# Design review: an antibody Fv against ferrous iron transport protein A

The target was ferrous iron transport protein A from an Actinomycetota bacterium.

Target sequence: MDLSGTVKNTEEIEEKTVNPGDNKNISAHDTDKHENLKIIIPLAHTKQGKKYRIENINGGHCMNLRLNSLGIVPGDIVKVIYQGYGGPMTLAVKGAKIALGRGIAHKIEVSEQNF

Starting Fv, numbered sequentially along each chain: VH: QVQLVQSGAEVKKPGSSVKVSCKASGYSFTRHDIHWVRQAPGQGLEWIGYILILPGQAEYNQNFKDKATITADESTNTAYMELSSLRSEDTAFYFCARIELPDDYWGQGTTVTVSS VL: DIQLTQSPSSLSASVGDRVTMSCKSSQSLILPFFGINELAWYQQKPGKAPKLLIYWGDNLESGVPSRFSGSGSGTDFTLTISSLQPEDIATYYCHQDYSYDTFGGGTKLEIK

Folding the sequences together gives this model.
């Protein structure tokens, strides 16, 4: 191992409850009875240095098309390069760095990639 | 729907402090930010700062970082702004707002009057 | 700090006139390769909270009359009212949320 949710359909709400994938070893002897739950947060609230999966983009048609053309697409992984919470944040997306203002970063919902 | 309801008017003496509340309803409080904006009589809008509720991080206009303290209480869905060492020039109308454009919601405003 | 400079500070026009007002930013509000300007226009009437008119430079907010439009990019932005109406008496503010929100000083619009 060196080298383990359900996403809410109406995306605009996250009512999440957290759980799963921590190497809990269930090891082996237990059947896999836990469901992994995704914690979905705004990109604006993410932490510097971590990776996230894009879950939803709530920007309307034009914004969504523009973000998609830059590689910000549901299902893709991004890395937060800079997050200071006062100014624009910086993402690494498919090898390129993209700066997003705070308002736009709120329209992108993501889940943690620690599992 | 989304509502931001602020505490009532305050009259304060110079040198004291005031804490204005902003109770949010109709949305998931922790997934959004709360901004504070003031408007002195006859003057323009002035951004004070905001708090990102989930991280618990507040960021300030440089001019207010020694004047304002912004906090939030997730258990009551309420944001607060405290102004310290009040002076007469702090007399103003104070708004809380959720500014996550195009989503834009404002409280009704709170008058703070600083007079001897 | 991003400074927003609005001009003129006050403006008087007649009903039916085309009205324009300017907002200039001390640095670019457009993200590289993104093409969205993080600039908004607000209308404020006395005793009321500001009301969003335009977001991202040129997008009309829902419920706002189509006589309002925004234009410009980068550092220079314009709000236009194509045919001024009596209810448009207000002060207009530009706003940026690219970095540490800032409002312009406002343009007070009066009708002759």
């Amino acid at each position: 191992m060196d080298l383990s949710g359900t996403v809410k359909n109406t995306e605009e709400i996250e009512e999440k409850t957290v759980n799963p994938g921590d190497n809990k070893n269930i090891s082996a002897h237990d059947t896999d009875k836990h469901e992994n739950l995704k914690i979905i947060i705004p990109l604006a609230h993410t932490k510097q240095g971590k990776k996230y999966r894009i879950e939803n983009i709530n920007g309307g048609h034009c914004m969504n098309l523009r973000l998609n053309s830059l590689g910000i697409v549901p299902g893709d992984i991004v890395k937060v390069i800079y997050q200071g919470y006062g100014g624009p944040m910086t993402l690494a997306v498919k090898g390129a760095k993209i700066a997003l203002g705070r308002g736009i970063a709120h329209k992108i919902e993501v889940s943690e990639q620690n599992f | 729907q989304v509502q931001l309801v602020q505490s009532g008017a305050e009259v304060k003496k110079p040198g004291s402090s005031v804490k204005v509340s902003c109770k949010a309803s109709g949305y998931s409080f922790t997934r959004h930010d709360i901004h504070w904006v003031r408007q002195a009589p006859g003057q323009g809008l002035e951004w004070i700062g905001y708090i990102l509720i989930l991280p618990g991080q507040a960021e300030y206009n440089q001019n207010f970082k020694d004047k304002a303290t912004i906090t939030a209480d997730e258990s009551t869905n309420t944001a607060y702004m405290e102004l310290s060492s009040l002076r007469s020039e702090d007399t103003a109308f104070y708004f809380c707002a959720r500014i996550e454009l195009p989503d834009d919601y404002w409280g009704q405003g709170t008058t703070v009057t600083v007079s001897s | 700090d991003i400074q927003l400079t609005q001009s003129p500070s006050s403006l008087s026009a007649s009903v039916g006139d085309r009205v324009t007002m300017s907002c200039k930013s001390s640095q670019s509000l457009i993200l590289p390769f993104f093409g969205i300007n993080e600039l908004a226009w607000y209308q404020q009437k006395p005793g009321k909270a500001p009301k969003l008119l335009i977001y991202w430079g040129d997008n009309l907010e829902s419920g706002v009359p189509s006589r309002f439009s925004g234009s410009g990019s980068g550092t220079d932005f314009t709000l236009t009212i194509s045919s001024l109406q009596p209810e448009d008496i207000a002060t207009y503010y530009c706003h940026q949320d690219y970095s540490y929100d800032t409002f312009g000083g406002g343009t007070k619009l009066e009708i002759k």

All structures and outcomes below are computed predictions, plausible but untested by experiment.

## 1. Heavy H32L/light F33K

The first variant, heavy H32L/light F33K, was predicted to bind worse than the starting design. Heavy position 32 only grazed target H45 before and after, while light K33 lost the phenylalanine's faint contact with target L70. The pose also shifted, and neither substitution could be singled out.

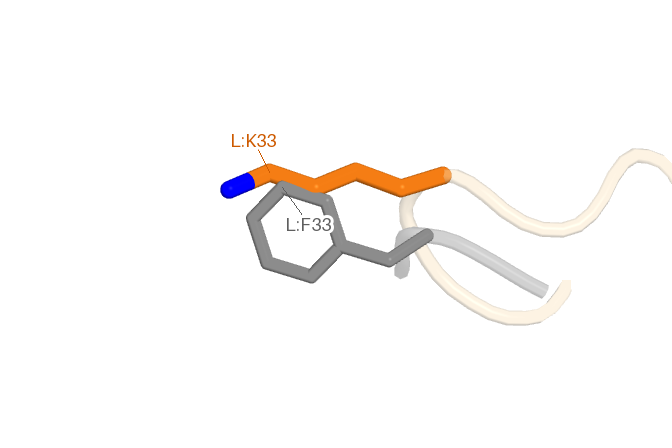
Light F33K with the old binder laid onto the new pose, the old side chain gray and the new orange; target residues, blue in these close-ups, are too distant to appear. Dashes in these pictures mark polar contacts in a single prediction; the text counts only contacts that most of the models share.

## 2. Light E38L

Light E38L was predicted to bind better and became the working design. The glutamate had hydrogen-bonded to the target G101 backbone and packed against G101 and I104; leucine only brushed G101. The pose shifted, bringing light L31 against target P88 and G101 and light D97 into a salt bridge with target R102. The benefit probably came from this rearrangement.

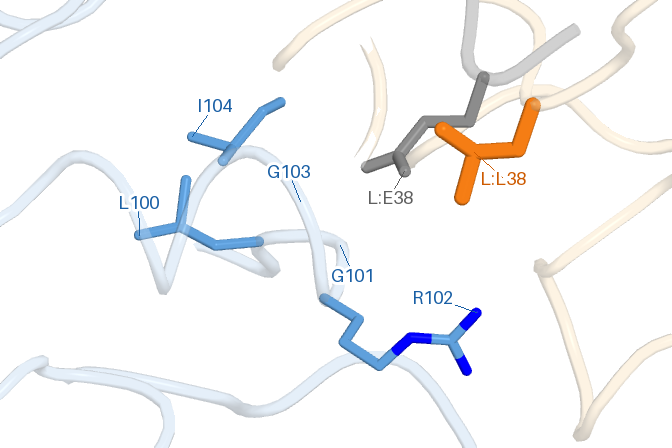
Light E38L with target L100, G101, R102, G103 and I104.

## 3. Heavy L101D

Predicted binding worsened with heavy L101D. The leucine had lightly touched target G103 and I104, whereas aspartate made a backbone hydrogen bond to target K107. These contacts did not explain the decline, and the leucine stayed.

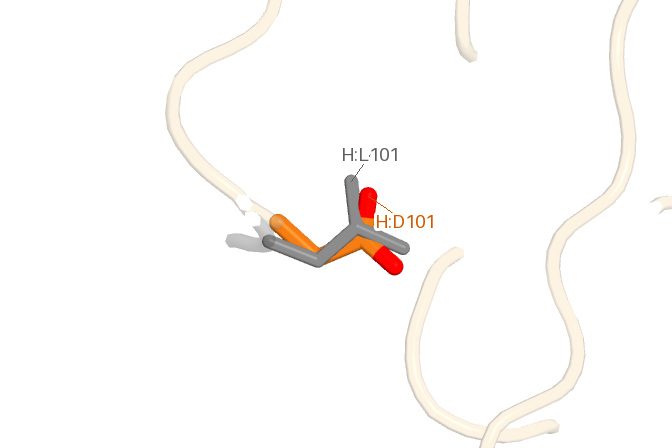
Heavy L101D, with no target residue near enough to draw.

## 4. Light D97Y

Light D97Y was predicted to bind far worse. Tyrosine replaced the salt bridge to target R102 with a glancing contact, and light L31 came away from target P88. The arginine appeared to favor a small, negatively charged partner over a bulky neutral ring.

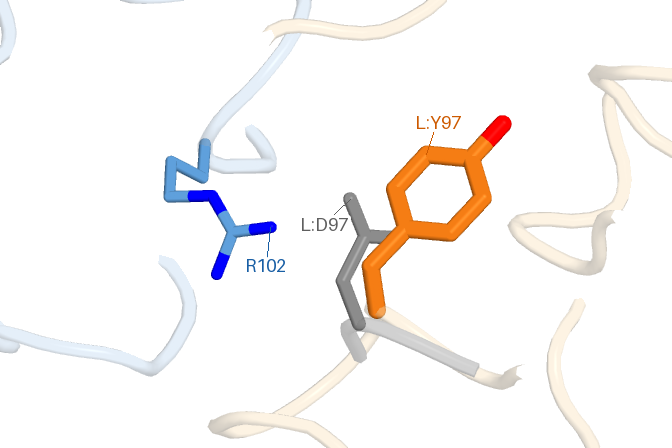
Light D97Y and target R102, with the old binder laid onto the new pose.

## 5. Heavy D103S/light S99R

With heavy D103S/light S99R, the Fv was predicted to bind much worse. Heavy S103 reduced a salt bridge with target K107 to a hydrogen bond. Light R99, like the serine before it, only skimmed target G86 and G87, and the light D97 bridge to target R102 disappeared. Lost charge pairing was a plausible cause, though the substitutions were not separated.

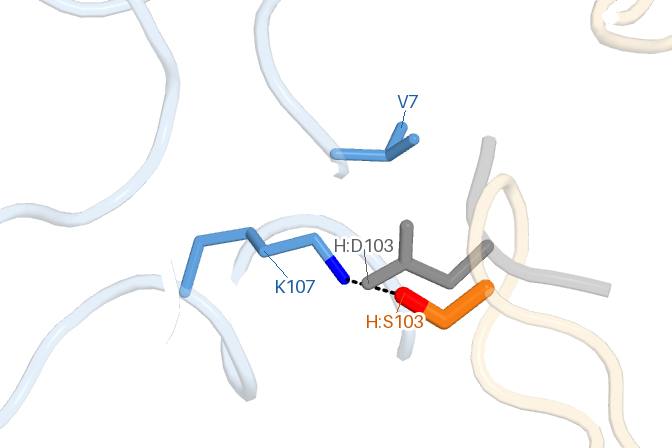
Heavy D103S with target V7 and K107.

## 6. Heavy Y50F/light F33N

Heavy Y50F/light F33N left predicted binding about the same and was not kept. Without its hydroxyl, heavy position 50 lost a hydrogen bond to the target Y85 backbone, and its packing against Y85 and R102 loosened. Light N33 made only faint contacts with target L70, K97 and I98. A new backbone hydrogen bond from heavy I99 to target R102 may have compensated.

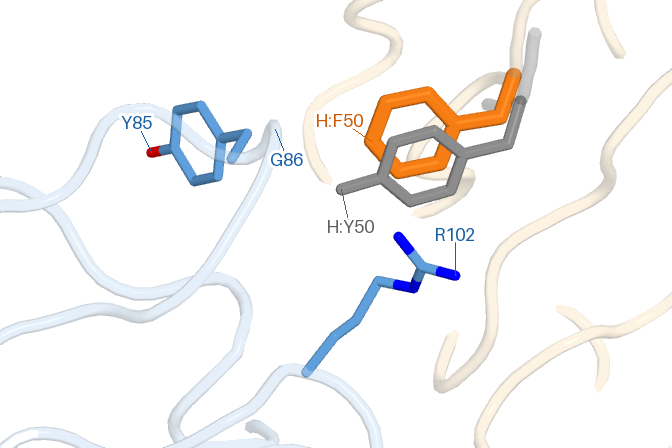
Heavy Y50F with target Y85, G86 and R102.

## 7. Heavy R31I/D33K

The heavy R31I/D33K variant was predicted to bind far worse. Heavy I31 still packed against target P42 but traded a hydrogen bond to the I40 backbone for a backbone bond to H106. Heavy K33 gave up the aspartate's hydrogen bonds to target H45 and H106 and brought positive charge near R102. Repulsion may have contributed, alongside the other substitution and a shifted pose.

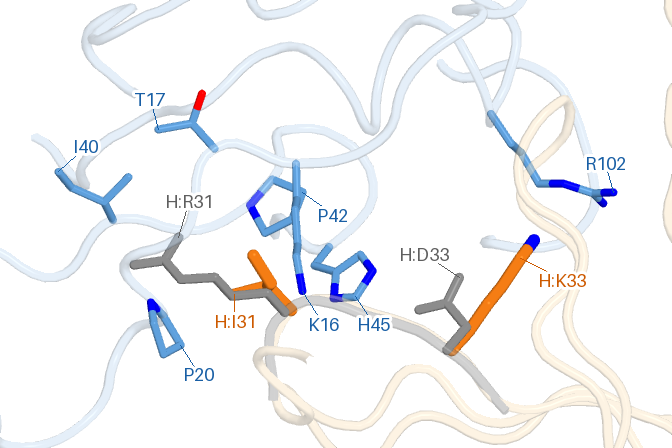
Heavy R31I/D33K with target residues including I40, P42, H45 and R102, the old binder laid onto the new pose.

## 8. Heavy P102L

Heavy P102L made predicted binding much worse. Proline had rested against target K107, while leucine found no stable contact. The pose moved, separating heavy E100 from target H106 and light D97 from target R102. The rigid proline probably helped hold CDR-H3 in shape.

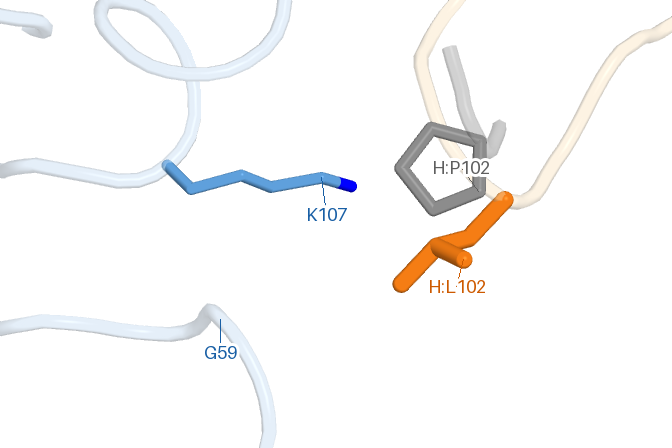
Heavy P102L with target G59 and K107.

## 9. Heavy D33E/light W56I

For heavy D33E/light W56I, predicted binding was far worse. Heavy D33 had hydrogen-bonded to target H45 and H106, and light W56 had covered target M63 and I104. The variant had no reliable pose, so its contacts could not be read. Either the longer acid or the loss of the broad aromatic ring could have been responsible.

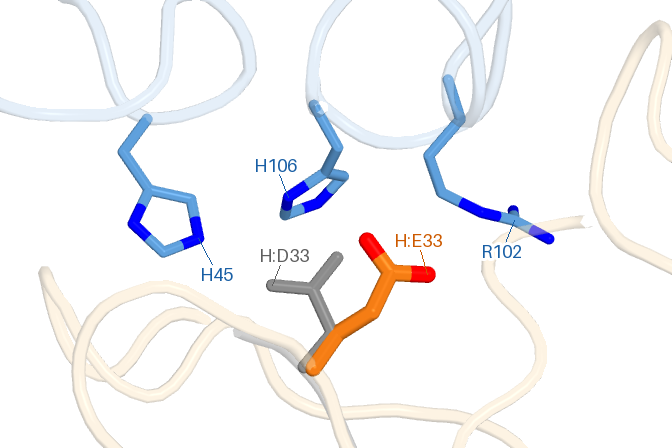
Heavy D33E with target H45, R102 and H106, the variant laid onto the earlier design's pose.

## 10. Heavy L54S/light F33Q

Heavy L54S/light F33Q was predicted to bind better, and both substitutions entered the working design. Heavy S54 gave up the leucine's packing against target I41. Light F33 had only grazed target K97, but glutamine packed against L70 and I98 and hydrogen-bonded to the K97 backbone. Its amide, reaching farther than asparagine's, seemed suited to this strand, although the gain belonged to the pair.

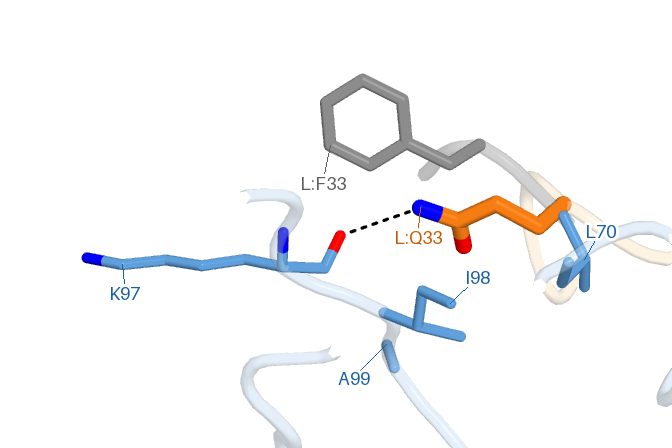
Light F33Q with target L70, K97, I98 and A99.

## 11. Light F34L

Adding light F34L gave better predicted binding, and it was carried forward. Leucine kept the phenylalanine's contacts with target M63, L67, L70, L100 and I104 and its backbone hydrogen bond to R66, losing only the packing against R66. Light Q33 gained a hydrogen bond to the target A99 backbone, and light I36 returned to target I104. The smaller side chain may have let CDR-L1 settle better into this hydrophobic pocket.

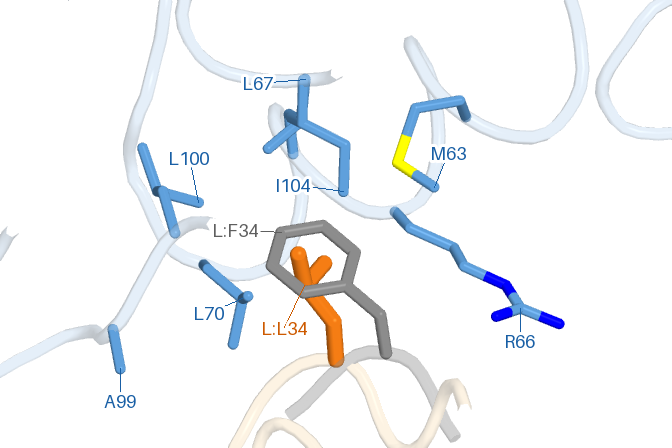
Light F34L with target M63, R66, L67, L70, A99, L100 and I104.

## 12. Heavy T30V

Heavy T30V was predicted to bind about as well as the working design and was set aside. Both residues only brushed target H45, so exchanging a hydroxyl for a methyl probably mattered little at this peripheral position.

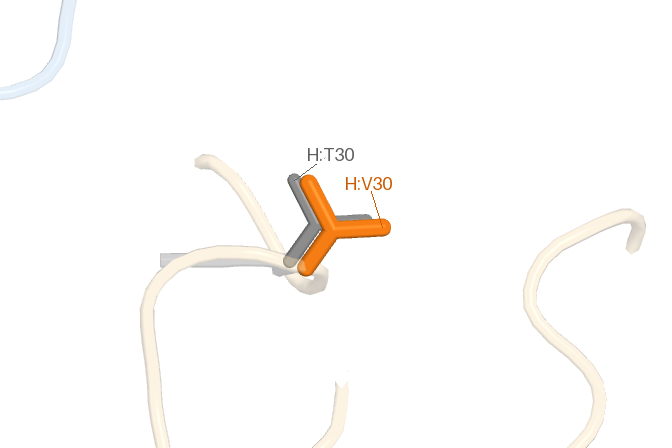
Heavy T30V, with no target residue close enough to show.

## 13. Heavy R31K/P55H

After heavy R31K/P55H, predicted binding was essentially unchanged, and neither substitution was retained. Lysine preserved the arginine's salt bridge to target E109 and its packing against P42, but lost I40. Histidine replaced the proline's packing against target H45 with a hydrogen bond to that residue's backbone. Gains and losses may have balanced.

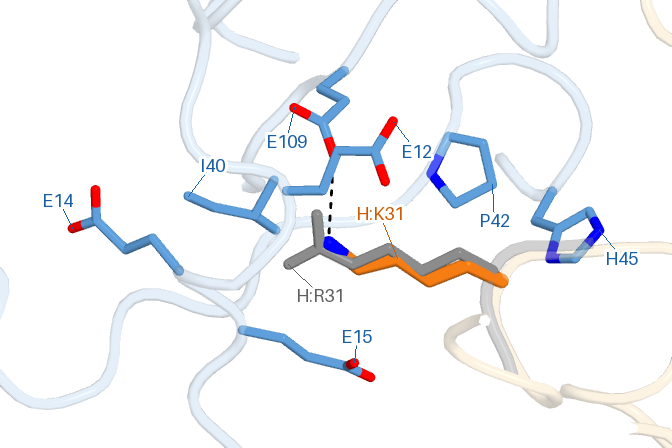
Heavy R31K with target residues including I40, P42, H45 and E109.

## 14. Heavy E100P

Heavy E100P was predicted to bind much worse. The glutamate had packed against target H106 and made a backbone hydrogen bond to K107; proline held no lasting contact. Since variant 2 had improved despite losing that bond, lost packing or a distorted CDR-H3 was the likelier cause.

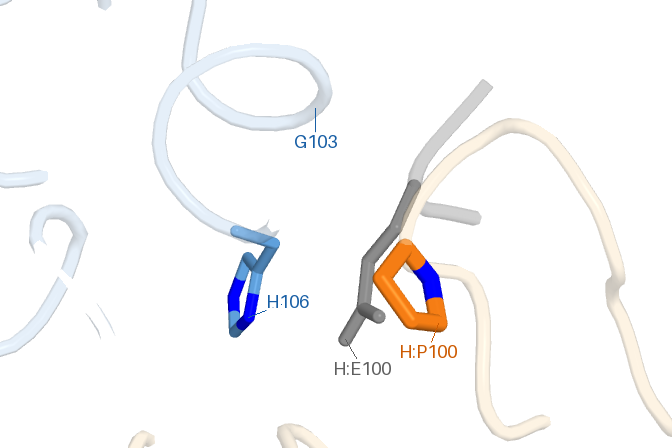
Heavy E100P with target G103 and H106.

## 15. Light Y55R/D97Y

Light Y55R/D97Y was predicted to bind far worse. Light R55, in the framework, lost the tyrosine's faint contacts with target L3 and S4, and light Y97 again broke the salt bridge to target R102. Given variant 4, D97Y could have accounted for the decline, leaving the effect of Y55R unknown.

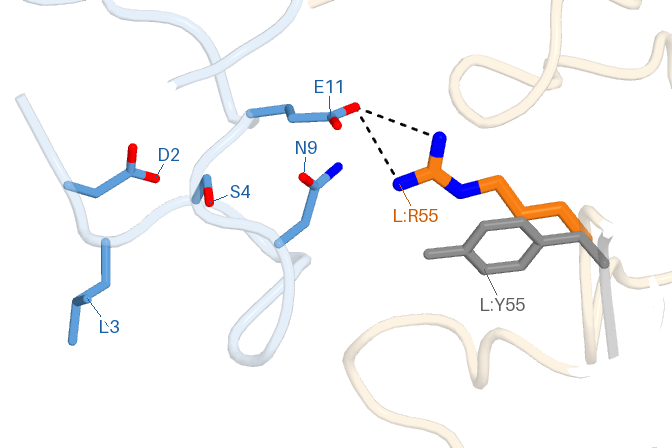
Light Y55R with target D2, L3, S4, N9 and E11.

## The final design and what the target favored

Variant 11 was the best design overall, carrying heavy L54S and light F33Q/F34L/E38L. It was predicted to bind far better than the starting Fv, with a confidently modelled interface.

Final sequence: VH: QVQLVQSGAEVKKPGSSVKVSCKASGYSFTRHDIHWVRQAPGQGLEWIGYILISPGQAEYNQNFKDKATITADESTNTAYMELSSLRSEDTAFYFCARIELPDDYWGQGTTVTVSS VL: DIQLTQSPSSLSASVGDRVTMSCKSSQSLILPQLGINLLAWYQQKPGKAPKLLIYWGDNLESGVPSRFSGSGSGTDFTLTISSLQPEDIATYYCHQDYSYDTFGGGTKLEIK

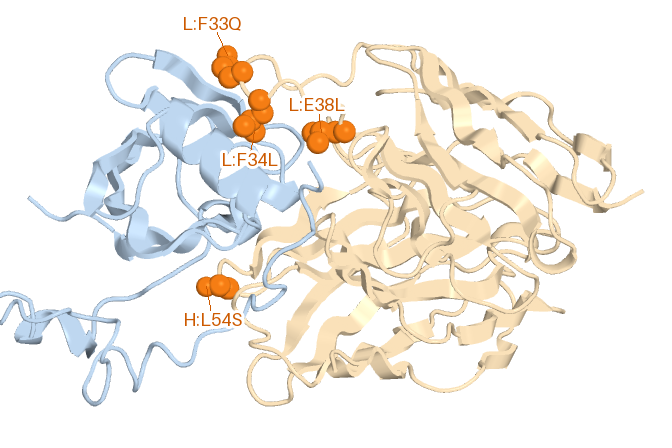
The final complex, with the target pale blue, the binder pale orange and the side chains that differ from the start as orange spheres.

The predictions favored hydrophobic cover of target M63, L67, L70, L100 and I104, with leucine preferred to phenylalanine at light 34, supported by light L31, I36 and W56. Beside this patch, glutamine at light 33 suited the target K97 and A99 backbone, and leucine was preferred to glutamate at light 38.

Acidic side chains suited the target's basic and histidine residues: light D97 and D101 at R102, heavy D103 at K107, and heavy D33 at H45 and H106. Either arginine or lysine at heavy 31 paired with target E109.

The predictions argued against removing those acids, placing positive charge near target R102, or disturbing heavy E100, L101 and P102 in CDR-H3. The evidence was firmest for light D97 and those CDR-H3 residues, which were each substituted alone.